# Fitting a minibinder to a helical patch on a dehydrogenase

How does a binder cover a surface that mixes water-avoiding and water-loving groups? This site, on a dehydrogenase from Gammaproteobacteria, sets alanines, a proline and aromatic rings among amides and charged side chains. A 74-residue minibinder meets the largely helical patch with three strands. The binding effects described here, like the structures behind them, are computed rather than measured.

Target sequence: MTSSVICITGASQGIGRGIADYFTELGHCVFNLDVKPSPDSSDTLKSLILDITDDVACNASFAQIGADNGRIDALINCASIFSTLTMKPFWEIESADWDQVINVNLKGTFNTCKSALPWLKQSSMGRIINFSSAVVPMGRPNYLHYVSSKAGIQGLSRAMAREVGDFNITVNAILPGATVTEVPRETVSPEQMKAMIQARCIKRPQEVSDLTGLVGFLCSDEASFITGQSFIVDGGLVVT

Starting binder: GISPVTLKNVEELAAHAAAAEELSKNEKVLVTIQVFKDKEALWLQVEIEDKKTKKSKVFVFKVDKEEERKRRGQ

Each round mutates the incumbent, the best design so far, and only a variant that ranks higher replaces it. Residues belong to the binder unless labelled as the target's.

## The third strand and the N-terminal loop

Round 1 tests V60W in the third strand, where valine rests against target A67 and W119. Predicted engagement of the target wanes, so the starting design stays. The variant cannot be placed reliably, perhaps because an indole needs more room than this spot offers.

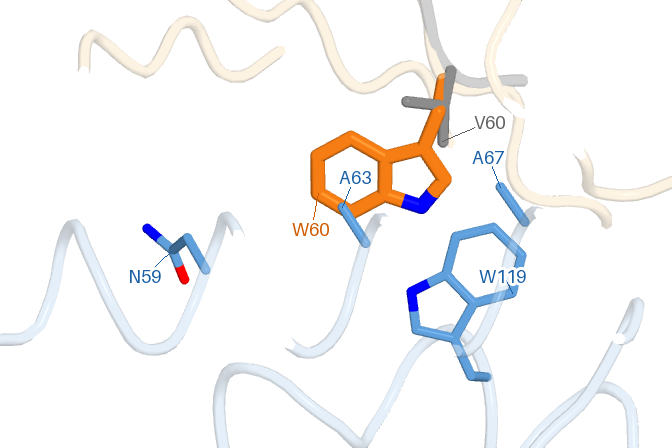
V60W laid onto the earlier design's pose near target N59, A63, A67 and W119, with the old side chain gray, the new one orange and target residues blue. Here and below, any dashes link polar atoms that lie close in one sampled model; a bond that most other predictions lack is treated as absent in the text.

Round 2 makes K8V at a loop lysine with no lasting target contact. For predicted binding, the mutation is beneficial, and it is carried forward. Valine makes no steady contact either, and D38 loses its packing on target A60, so the contacts do not explain the gain.

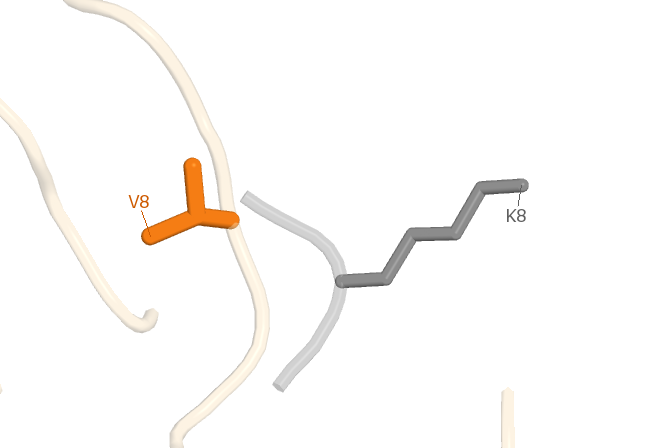
K8V, with no target residue near enough to draw.

## The first strand and the binder's helix

Round 3 tries F36D, replacing a first-strand ring that lies across target V56, N59 and A60. The computed verdict is a severely impaired binder, and F36 stays. No dependable pose emerges. Aspartate probably gives up broad nonpolar packing while adding a charge that is costly to bury.

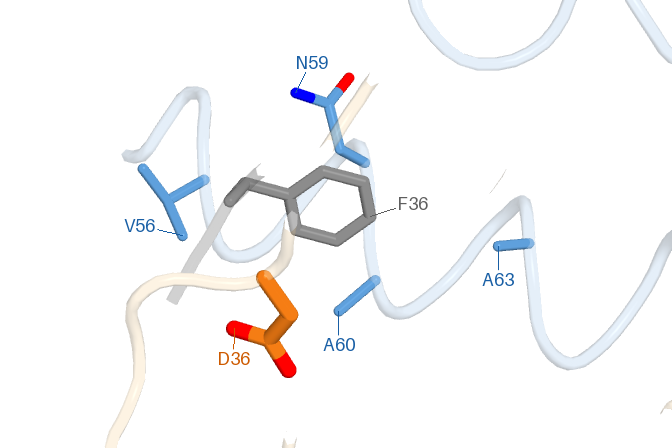
F36D beside target V56, N59, A60 and A63.

Round 4 places A17M in the binder's helix, where alanine has no regular partner on the target. The model reports unaltered binding, and the incumbent remains. Methionine finds no partner either, suggesting that this position lies outside the interface.

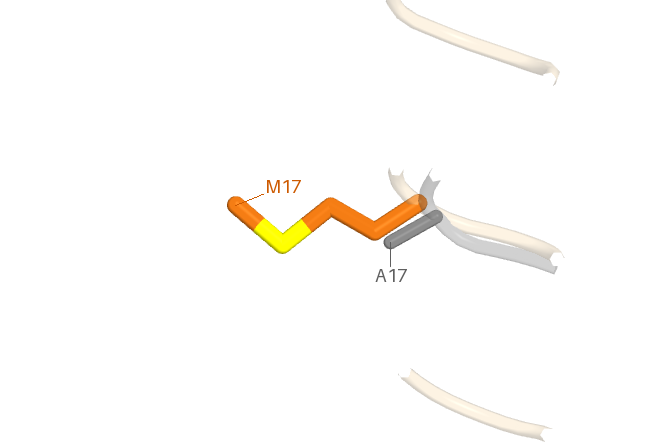
A17M, with no target residue within drawing range.

## Around the target's tryptophan and nearby alanines

Round 5 tests V60M, at a valine that now contacts target A63, A67 and W119. The modelled complex appears far less stable than the incumbent's, and valine is kept. The variant's placement is uncertain. Both replacements at this position outgrow valine, which suggests crowding, although size cannot explain why methionine fares worse than tryptophan.

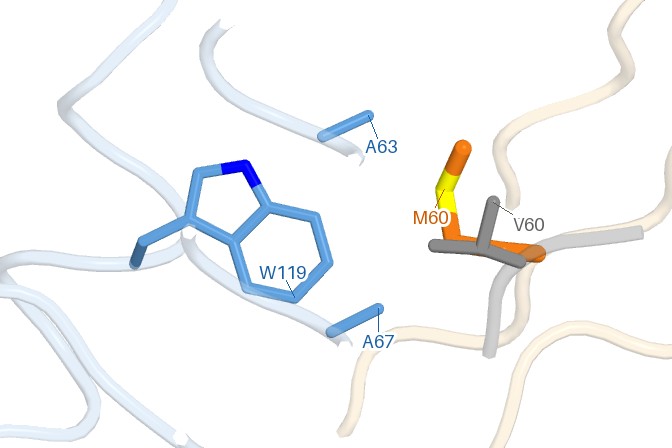
V60M among target A63, A67 and W119.

Round 6 combines E49I/V58F. On the second strand, E49 forms a salt bridge with target K121; on the third, V58 sits against target P118 and W119. This binder is expected to bind far less avidly and is dropped. It has no trustworthy pose, and the lost charge, the added bulk or both could be responsible.

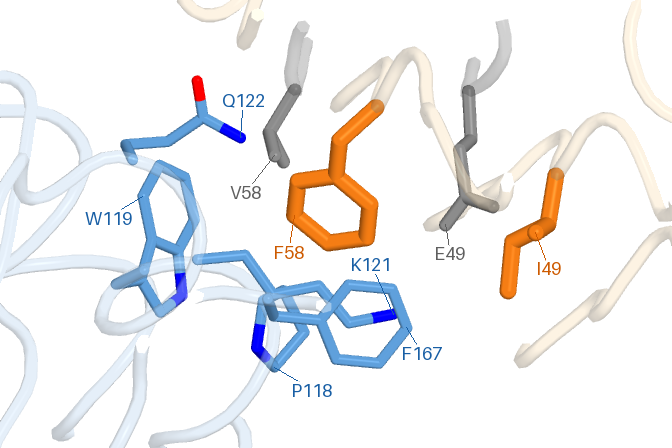
E49I/V58F with target P118, W119, K121, Q122 and F167.

Round 7 makes V5I in the N-terminal loop, where valine only grazes target Q64, A67 and D68. Predicted engagement intensifies, and the variant becomes the incumbent. Isoleucine settles against target Q64 and A67, its extra carbon apparently closing a small gap.

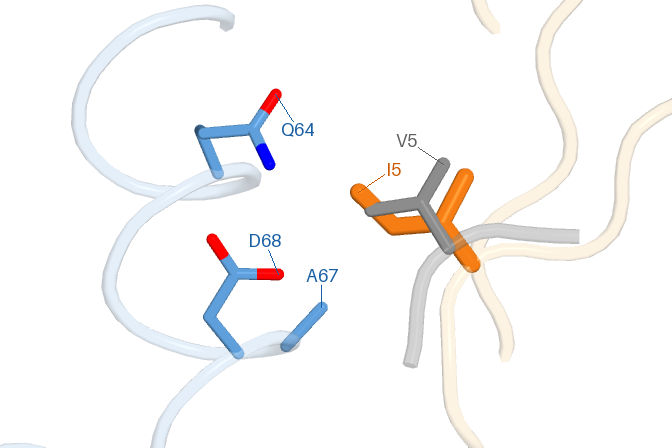
V5I next to target Q64, A67 and D68.

Round 8 tries V58W alone, at the valine contacting target P118 and W119. For computed binding, the mutation is very harmful, so it is discarded. The model finds no convincing arrangement. A large ring may be unable to fit against the target's rigid proline and tryptophan, which could also apply to V58F.

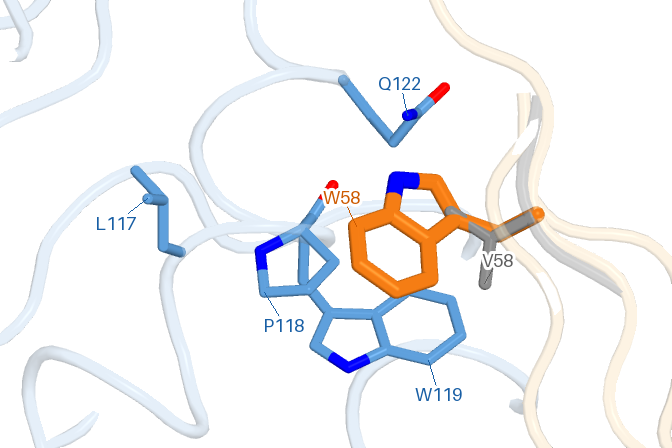
V58W laid onto the earlier design's pose near target L117, P118, W119 and Q122.

## Along the target's two helices

Round 9 pairs F36L/E49N, changing the ring over target V56, N59 and A60 and the glutamate bridged to target K121. The predicted verdict is a greatly impaired binder, and neither mutation is kept. The pose is unresolved. Leucine lacks the flat aromatic face and asparagine lacks the charge, but this round cannot separate their effects.

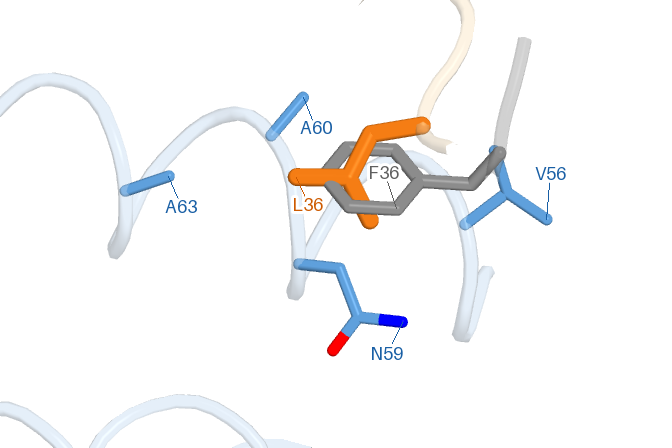
F36L facing target V56, N59, A60 and A63.

Round 10 tests I5T at the loop isoleucine touching target Q64 and A67. The model reports impaired binding, so isoleucine remains. Threonine merely brushes target A67. Like valine, it probably has too little reach, and its hydroxyl is less suited to nonpolar packing.

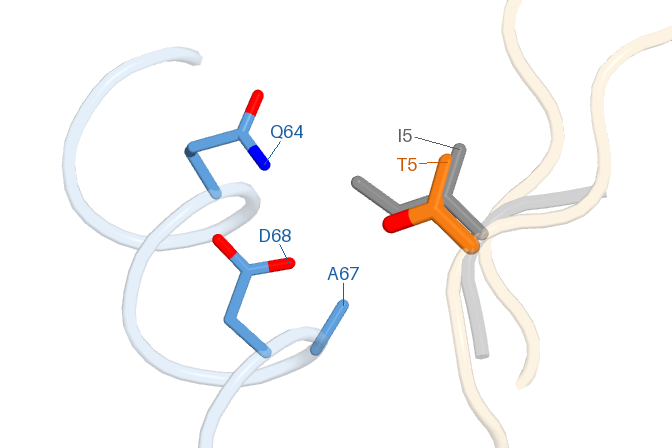
I5T near target Q64, A67 and D68.

Round 11 combines F36Y/V58W. Phenylalanine covers target V56, N59 and A60, while valine meets target P118 and W119. The modelled complex appears much less stable, and the incumbent stands. No reliable geometry results. Since V58W alone is already very damaging in the model, the effect of tyrosine's hydroxyl is unknown.

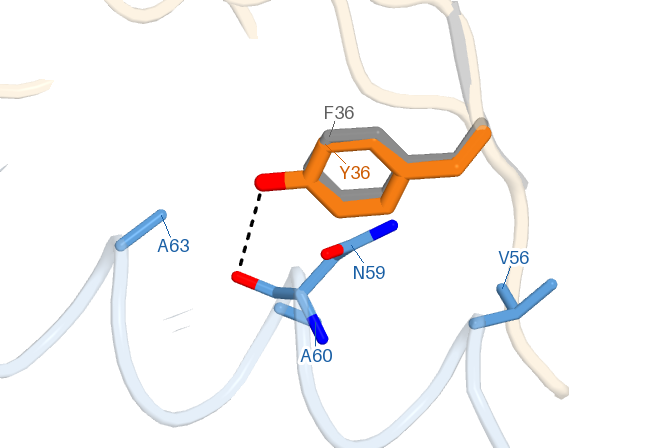
F36Y alongside target V56, N59, A60 and A63.

Round 12 makes I2V/Q34L. Loop residue I2 skims target A67 and G70, and first-strand Q34 just reaches target N59. The variant is predicted to bind more avidly, and both mutations are carried forward. V2 nestles against target A67, G70, W119 and Q122, L34 packs against target N59, and G1 gains a backbone hydrogen bond to target Q122. The smaller valine may let the terminus sit closer, but neither mutation can be credited alone.

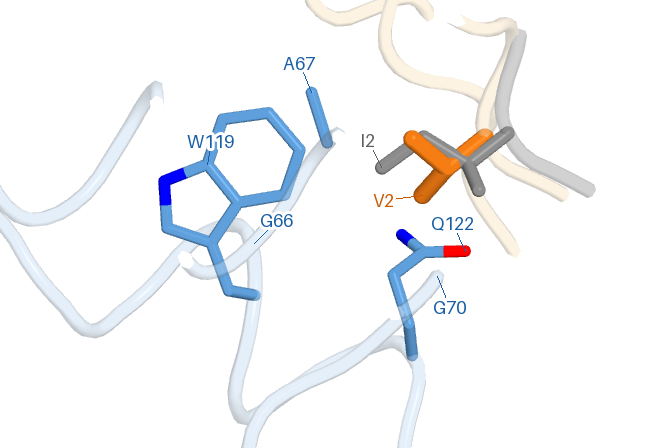
I2V amid target G66, A67, G70, W119 and Q122.

## The polar side chains of the strands

Round 13 tries K37G/S56D. First-strand K37 lightly touches target V56, and third-strand S56 hydrogen-bonds to target Q122. Predicted engagement wanes sharply, and the pair is set aside. G37 stays marginal, while D56 keeps the hydrogen bond and adds a salt bridge to target K121; K54 loses contact with target F167. Glycine may loosen the strand, or stripping water from aspartate may cost more than the bridge repays.

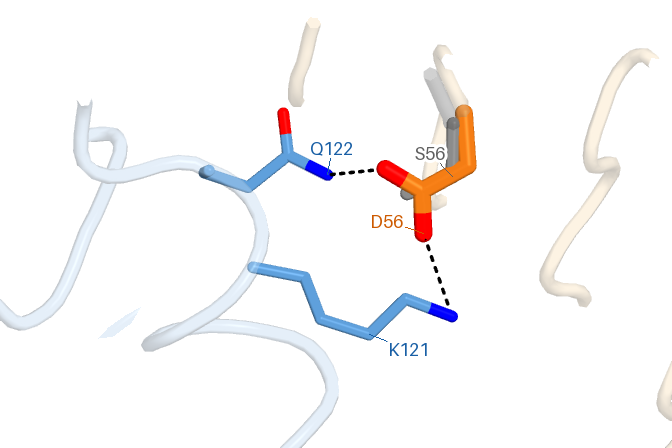
S56D with target K121 and Q122.

Round 14 tests D38T, at a first-strand aspartate in glancing contact with target V56 and A60. For modelled binding, the mutation is beneficial, and it joins the incumbent. Threonine's contacts are just as faint, so they offer no explanation. Removing a charge near nonpolar groups, or threonine's preference for strands, might help.

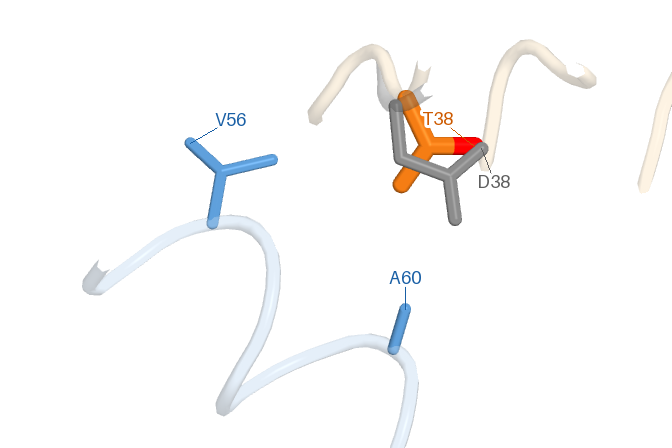
D38T beside target V56 and A60.

Round 15 pairs Q45L/K57R. Second-strand Q45 grazes target A63, P118 and W119, and third-strand K57 brushes target Q122. The computed verdict is an impaired binder, so neither is adopted. Leucine packs against target A63 and W119 while arginine stays peripheral, but L34 loses its packing on target N59 and E47 on target P118. A local gain may come at the expense of the overall fit.

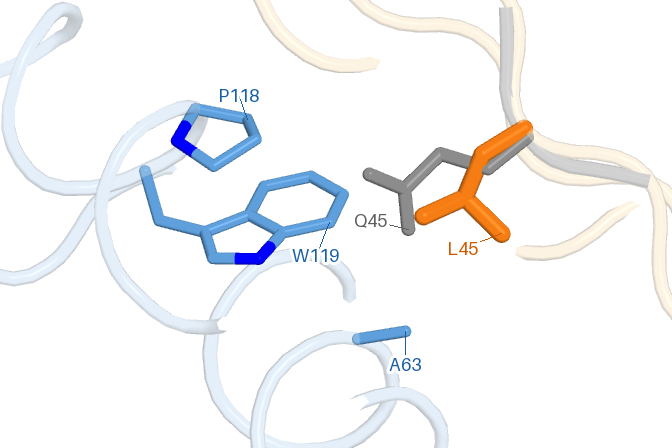
Q45L facing target A63, P118 and W119.

Round 16 makes E49Q, where glutamate bridges to target K121 and lies against target F167. The model reports essentially unaltered binding, and E49 stays. Glutamine retains the ring contact without the bridge, and K54 loses its packing on target D166. This bridge seems dispensable, perhaps because E47 also pairs with target K121. Charge loss alone is therefore unlikely to explain rounds 6 and 9.

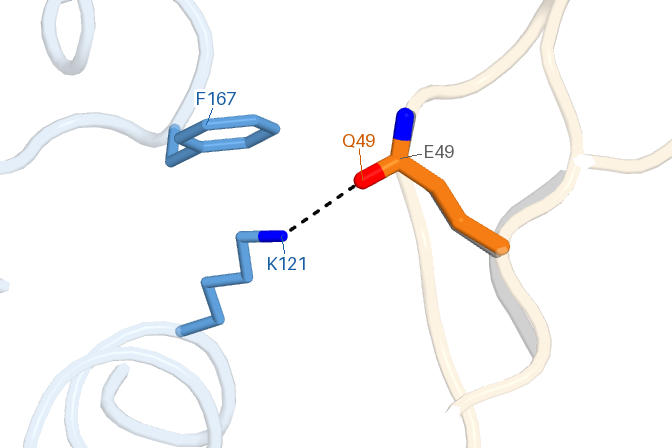
E49Q near target K121 and F167.

Round 17 combines E49D/K57M, changing the same glutamate by target K121 and F167 and the lysine skimming target Q122. The modelled complex appears about as stable as the incumbent's, and the pair is not retained. Aspartate keeps the bridge but loses the ring contact, methionine stays peripheral, and K54 no longer packs against target D166 or F167. These edge contacts may contribute little, though the mutations could offset each other.

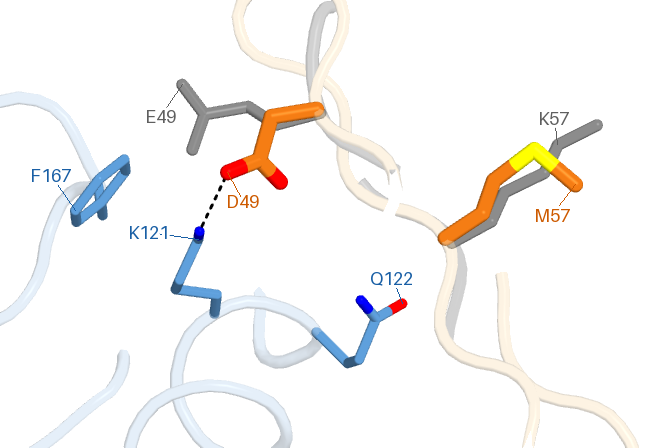
E49D/K57M with target K121, Q122 and F167.

## The whole interface

The best design is the round 14 variant, carrying I2V/V5I/K8V/Q34L/D38T. Its predicted binding ranks far above that of the start, and its interface is modelled with confidence.

Final binder: GVSPITLVNVEELAAHAAAAEELSKNEKVLVTILVFKTKEALWLQVEIEDKKTKKSKVFVFKVDKEEERKRRGQ

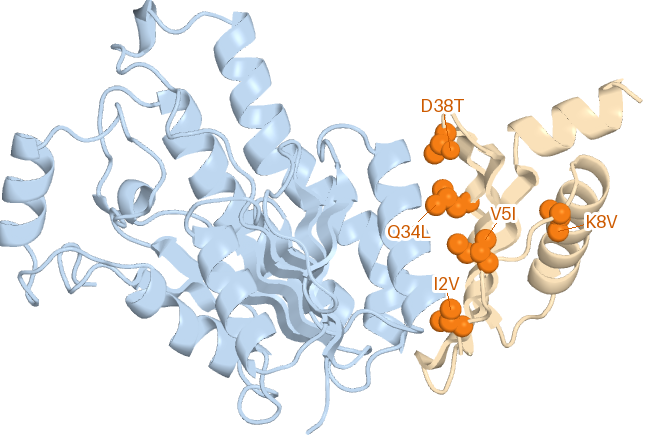
The final complex, with the target pale blue, the binder pale orange and side chains that differ from the start as orange spheres.

The predictions favor large side chains opposite small ones. Aromatic F36 and W43 cover the target helix around A60 and A63, although W43 is never varied. Compact valines at binder positions 58 and 60 meet target W119. In the N-terminal loop, isoleucine at position 5 reaches target Q64 and A67, while V2 and first-strand L34, favored as a pair, extend the packing. V8 and T38 are also preferred, for reasons the contacts leave open.

At the polar edge, the favored design keeps E47 paired with target K121, and G1 and S56 hydrogen-bonded to target Q122. Position 49 tolerates glutamine, or aspartate alongside K57M.

The predictions argue against bulkier residues at 58 and 60, aspartate at 36 and threonine at 5. F36L/E49N, K37G/S56D and Q45L/K57R are disfavored as pairs, and the last two caution against judging a variant by one new contact without checking the rest of the interface.